The target is the antigenic cell wall galactomannoprotein of Aspergillus: MHFRLPLLLIAAATLTAAIPTPNNDNTLLTKRDADDVVTAVQKISDQTRTLNSSVASYPGGIAGTIDAIKIETEAIGLNFDLRKAVHTAKCSENFTDDGSLNVAAAFLDLLPIVTSTLDNIIDKKPEFDRGLLGFASLSFLVKYNLETEKRLSLKLGDVVQGKLTPEYASIAPLVLGQIEDAFTKAISVYSS

The starting design is a 64-residue minibinder: MSTLERFIPSFFKTLKKIQELLDMDDDDDEDDIERTYEEVMDLLKELKEIAKKYIKEVKEDNNN

The two are predicted to dock like this:
Amino acid sequence: MHFRLPLLLIAAATLTAAIPTPNNDNTLLTKRDADDVVTAVQKISDQTRTLNSSVASYPGGIAGTIDAIKIETEAIGLNFDLRKAVHTAKCSENFTDDGSLNVAAAFLDLLPIVTSTLDNIIDKKPEFDRGLLGFASLSFLVKYNLETEKRLSLKLGDVVQGKLTPEYASIAPLVLGQIEDAFTKAISVYSS
Amino acid sequence: MSTLERFIPSFFKTLKKIQELLDMDDDDDEDDIERTYEEVMDLLKELKEIAKKYIKEVKEDNNN
């Protein structure tokens, strides 16, 4: 069971966050923290929801040709969101315990969105098989996207696990394993 | 020559350019990631225009 009370309390304290102080001589220009990682993971969740909706309504064939390009655009958007999230996580300080909780919560929220989207991609295999200008299969492109997004997702998880406090780092393999299994299942469907 | 045969080369040429740009280093800095994203999005707009033209010509052929 996870708890999101800290996110609600942050919204109530807006006046105290309005006046940033000048920085001292800390020279690391790309330093990040757990809040930046949470934001990056939430953006991945939003993009994955958008992709899920587009895939769910994809008709295949000539009628779906523009829809297929929209789906590819959204999959590429997710690719770049994942790359930015990996960069943000690499540049982050090790998380506090509260930061680790918030990051873990963001990944737990992401998990069902990813599995639903991958299930819809699997269900739409026949439509993608008729998707290349209406005459042939787009399975090769879907497979390429799935393999790349799997690799980037697992890289993100690995980098984040190295920043988490020990209690949260010890449970990260359970979430990452479910993500990996969902991608592996979808890739297997698109490997035929 | 069929409508499909006229559009296949330009469609795949554009798609191949997109895939080559996506074969970037996973450790690229933020500016390189953003620049590559912009280039890929421009090519996707081009791909969409190729597809629109193809669909229009297929509809015209089906009216014969």

The binder's two helices lie against a largely hydrophobic target surface that includes I66, I69, I76, F80, L132, L133 and F140. The loop joining them faces a basic patch around the target's R83, K90 and K155. Every structure and binding effect described here is computed, not measured.

Does the E34→K variant improve predicted binding? No, it is a regression. E34, in the binder's second helix, forms a salt bridge with the target's K84. Lysine makes no lasting contact, probably because like charges repel, and the binder's I33 also loses K84.

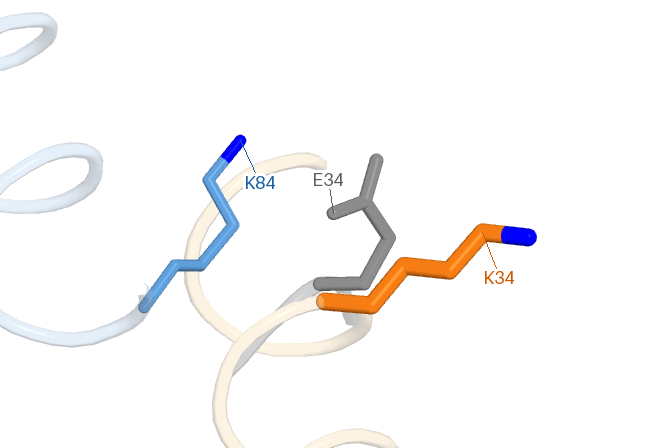
E34→K beside the target's K84, with the old side chain gray, the new one orange and target residues blue. Dashes in these pictures mark polar contacts in a single prediction; the text counts only contacts that most of the models share.

Should I expect M24→A to leave binding intact, or change it? Leave it intact, by prediction. The loop methionine rests against the target's F80 and R83, and alanine reaches neither. New contacts from the binder's F12 and Q19 to the target's F140 and Y144 may compensate.

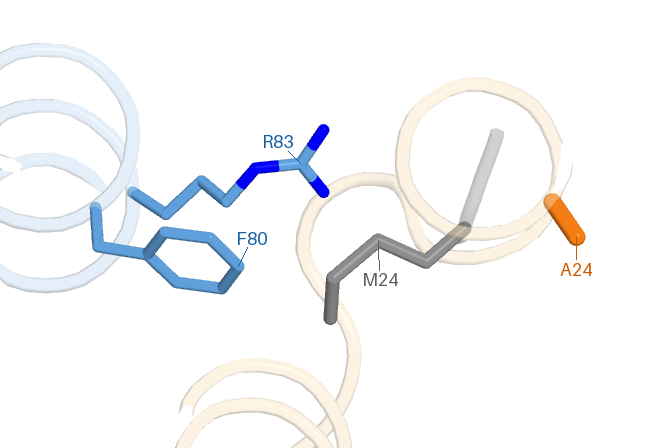
M24→A with the target's F80 and R83.

Is D23→E predicted to strengthen or weaken binding? Neither. At the end of the first helix, both acids only graze the target's Y144, so the extra length adds little.

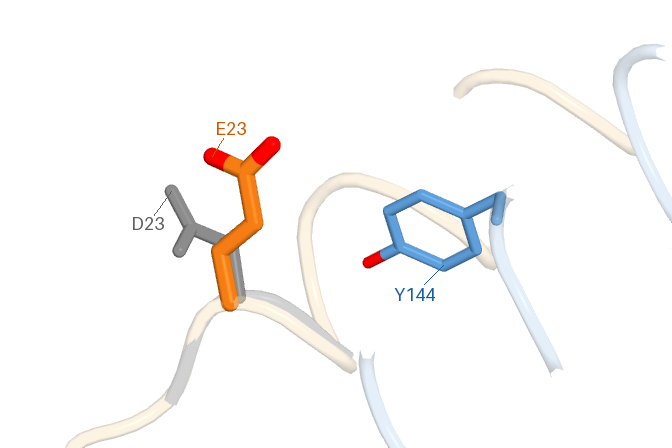
D23→E with the target's Y144.

Does K48→I represent a predicted improvement? No, a regression. This second-helix position trades the target's I66 for I69, while the binder's I8, F11 and Y54 lose contacts with the target's L133–F135 loop. A short, branched side chain may seat the helices less well than flexible lysine.

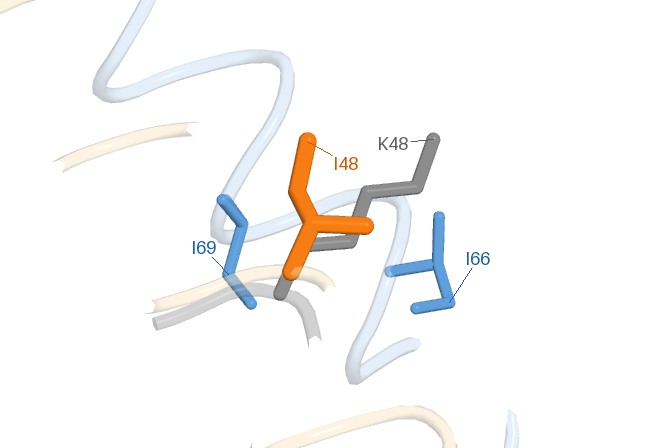
K48→I with the target's I66 and I69.

Should I expect D26→W to change binding? No, predicted binding holds. The loop aspartate forms salt bridges with the target's R83 and R151 and touches K155. Tryptophan instead lies against R83, so its broad ring may make up for the lost charge pairing.

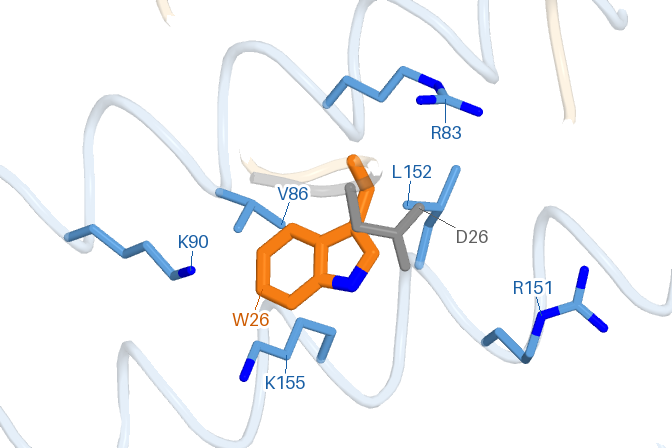
D26→W among target residues including R83, R151 and K155.

Is Y37→D predicted to strengthen or weaken binding? To weaken it. Like tyrosine, aspartate at this second-helix position touches the target's F80, and it adds a salt bridge with K84. However, the binder's I33 loses F80, and its M41 loses T73 and I76. A charge seems a poor replacement for a ring beside this hydrophobic patch.

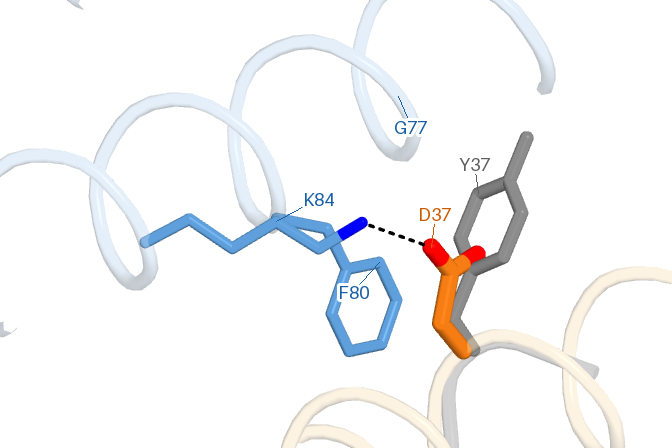
Y37→D with the target's G77, F80 and K84.

Does M24→I improve predicted binding? No, it is a regression. Isoleucine loses methionine's contact with the target's F80 and only brushes R83, while the salt bridge from the binder's D27 to K155 disappears. Since alanine is tolerated here, branching near the loop's backbone is a likelier cause than lost side-chain contact.

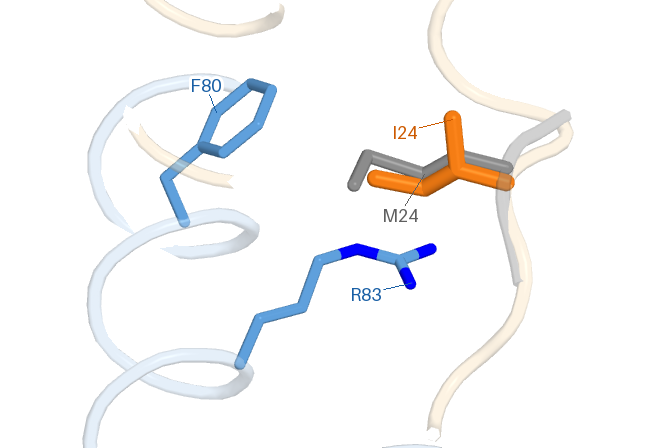
M24→I with the target's F80 and R83.

Should I expect S2→T to leave binding intact, or change it? Leave it intact, in the model. Neither residue makes a lasting target contact from the binder's N-terminus.

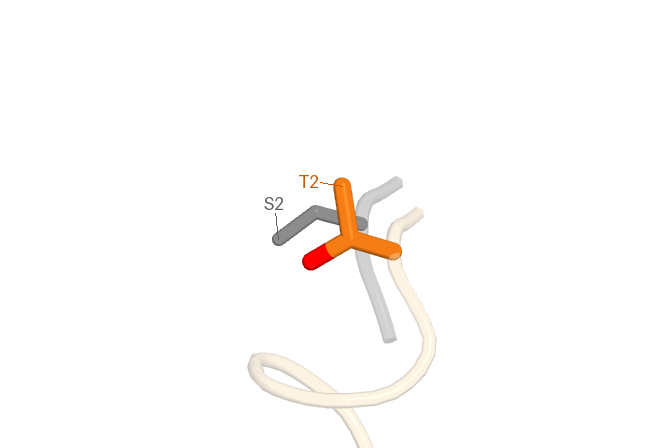
S2→T, with no target residue near enough to show.

Is F11→M/D23→V predicted to strengthen or weaken binding? To weaken it. In the first helix, F11 nestles against the target's L132 and L133, whereas methionine holds neither. The binder's Y54 also loses its hydrogen bond to the L133 backbone. Valine at 23 skims Y144 much as aspartate does. The missing ring is the likelier cause, although the substitutions are not tested separately.

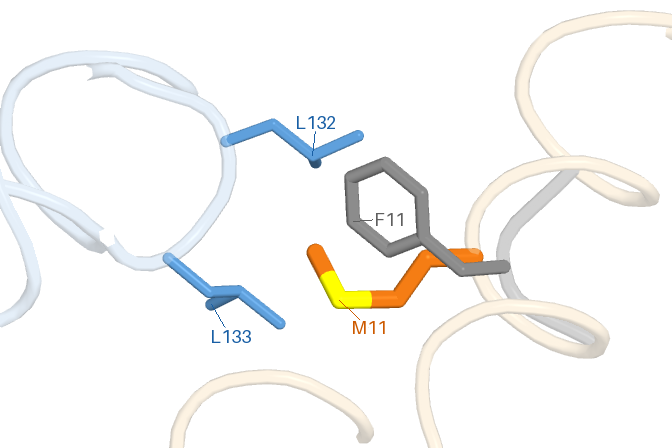
F11→M with the target's L132 and L133.

Does V58→I represent a predicted improvement? No; binding is neither better nor worse. Late in the second helix, valine only grazes the target's I62, and isoleucine finds no lasting partner. Y54's hydrogen bond vanishes here too, so losing it need not be costly.

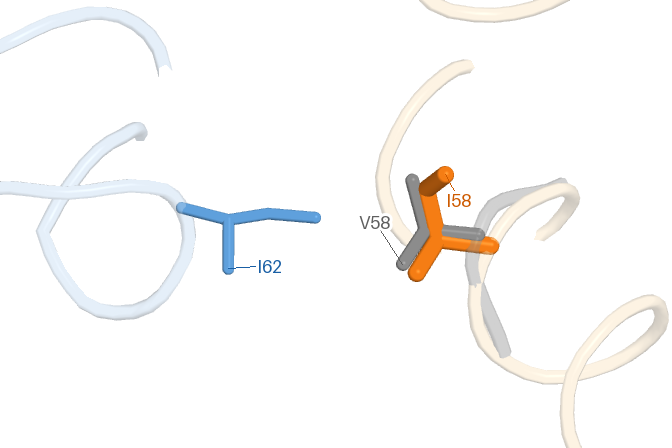
V58→I near the target's I62, with the old binder overlaid on the new pose.

Should I expect D28→A to change binding? Yes, a change for the better is predicted, and this variant becomes the parent sequence. Both loop residues scarcely reach the target's H87, so the effect is probably indirect. The binder's M24 gains a backbone hydrogen bond to R83, V40 gains F80 and Y54 gains I62, although M24 loses F80 and M41 loses I76. Removing one acid from a crowded acidic loop may let it settle differently.

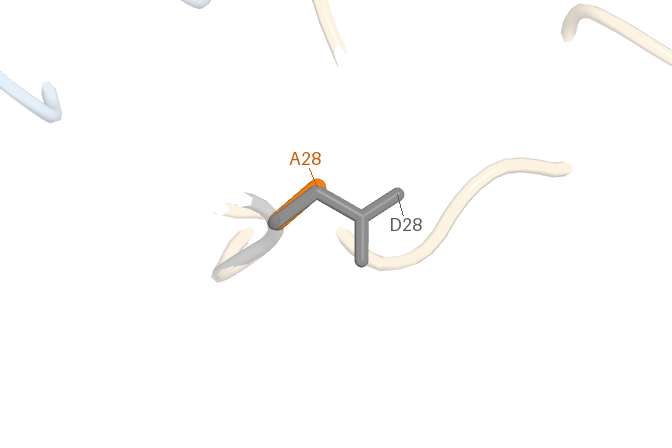
D28→A, with no target residue near enough to show.

Is D25→F predicted to strengthen or weaken binding? To weaken it greatly. This loop position keeps its backbone hydrogen bond to the target's R83, but the binder's M24 loses its hold on R83, and D26 loses L152. Aspartate may support a loop shape that a bulky ring disturbs.

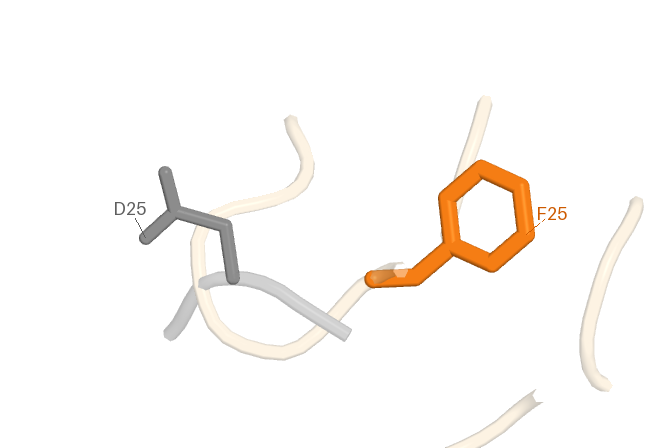
D25→F, with the old binder overlaid on the new pose and no target residue near enough to show.

Does F12→Y improve predicted binding? No; it is neither better nor worse. The first-helix ring keeps the target's L132 and adds F140, but the binder's L15 loses F140, which may cancel the gain.

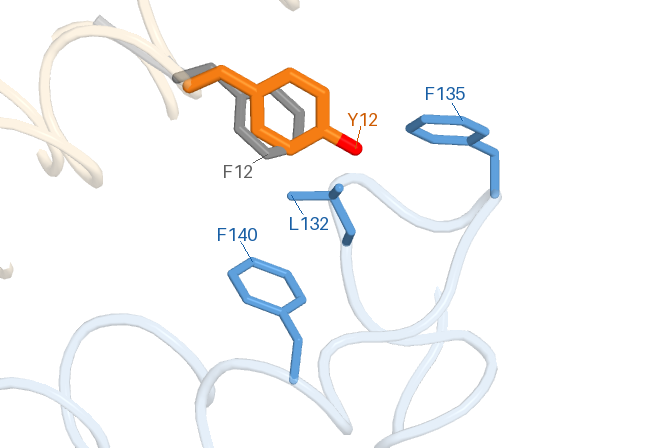
F12→Y with the target's L132, F135 and F140.

Should I expect I8→L/E30→M to leave binding intact, or change it? Change it, for the better, according to the prediction, and both substitutions join the parent sequence. In the first helix, leucine fits against the target's L132 and L133, where isoleucine only brushes L133. In the second, methionine lies along K84 and H87, where glutamate only brushes H87. Both plausibly bury more nonpolar surface, but their separate contributions are unknown.

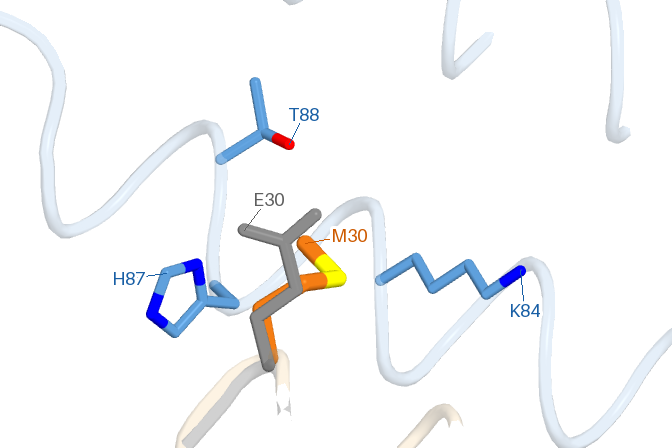
E30→M with the target's K84, H87 and T88.

Is L8→I/A28→D predicted to strengthen or weaken binding? To weaken it. Isoleucine gives up leucine's close fit with the target's L132 and L133. Aspartate, like alanine, scarcely reaches H87, but the binder's M24 loses its backbone hydrogen bond to R83. Both reversions may contribute, and M30 alone does not preserve the parent's advantage.

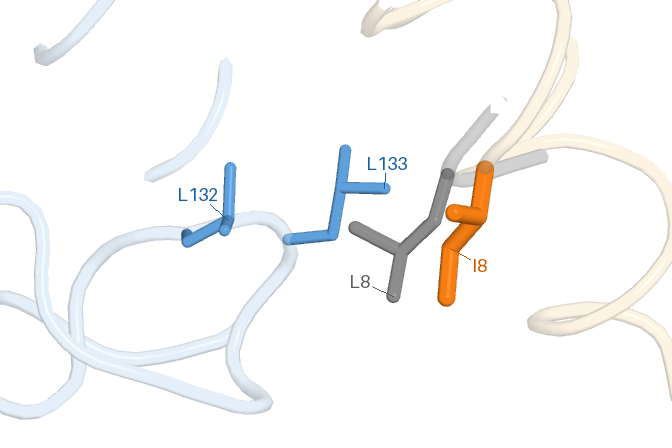
L8→I with the target's L132 and L133.

Does E34→N represent a predicted improvement? No; binding stays about the same. In this parent sequence, E34 only grazes the target's K84, and asparagine forms a hydrogen bond with it. Set beside the lysine variant, this suggests that avoiding a positive charge matters more than keeping a negative one.

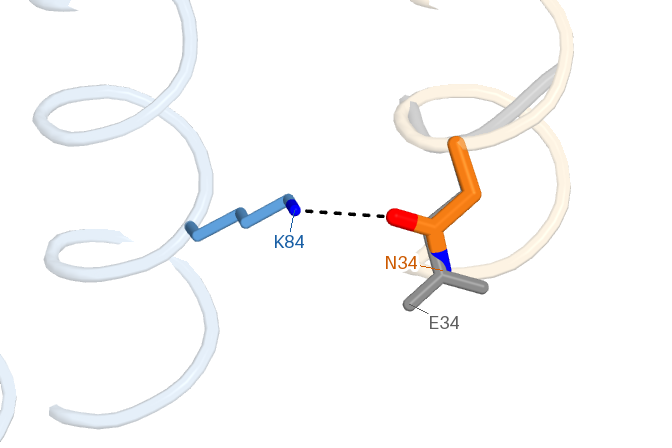
E34→N with the target's K84.

Should I expect V40→I to change binding? No, the prediction leaves it intact. Both second-helix residues sit against the target's I76 and F80, so the extra carbon seems to fit without adding much.

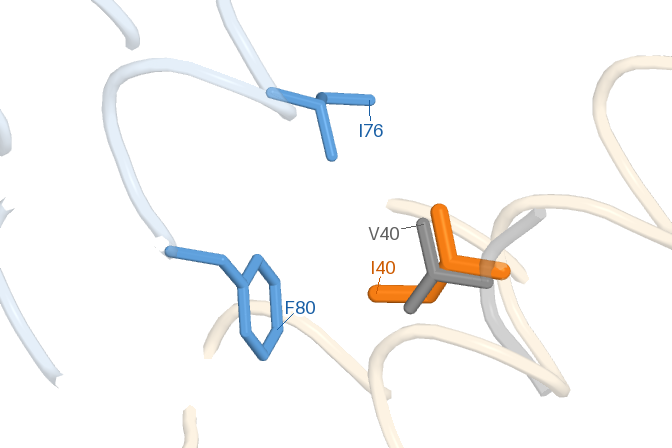
V40→I with the target's I76 and F80.

Is D27→N predicted to strengthen or weaken binding? Neither. The loop aspartate's salt bridges with the target's K90 and K155 become hydrogen bonds, so a neutral polar partner appears sufficient.

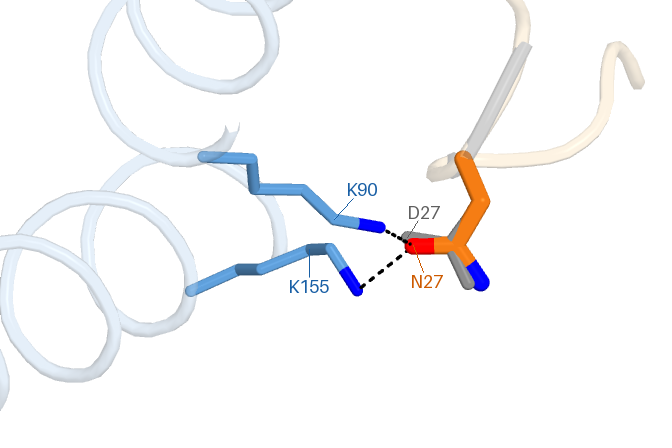
D27→N with the target's K90 and K155.

The best design overall carries I8→L/D28→A/E30→M. It is predicted to bind far better than the starting design, with a confidently modelled interface: MSTLERFLPSFFKTLKKIQELLDMDDDADMDDIERTYEEVMDLLKELKEIAKKYIKEVKEDNNN

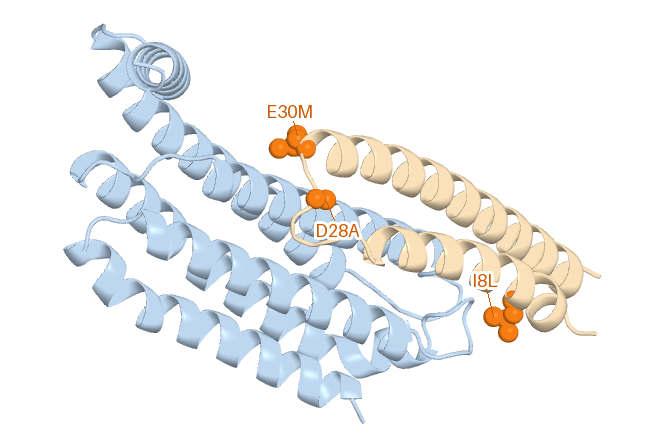
The final complex, with the target pale blue, the binder pale orange and the substituted side chains as orange spheres.

The predictions favor a broad hydrophobic face on both binder helices. In the first, L4, L8, F11, F12 and L15 cover the target's L132, L133, F135, F140 and L141. Leucine at 8 and phenylalanine at 11 appear preferable, though both are judged from paired substitutions, and either phenylalanine or tyrosine serves at 12. The binder's L22, I33, Y37, V40, M41 and L44 cover the target's T73, I76 and F80, with M30 extending the contact to K84 and H87. Farther along, the binder's K48 and I55 meet the target's I66, and Y54 meets L133.

At the basic patch, the predictions favor backbone hydrogen bonds to the target's R83 and a loop with aspartate at 25 and alanine at 28. Individual salt bridges are replaceable, since the binder tolerates tryptophan at 26 and asparagine at 27 or 34. The substitutions to avoid are lysine at 34, aspartate at 37, isoleucine at 24 or 48 and, above all, phenylalanine at 25.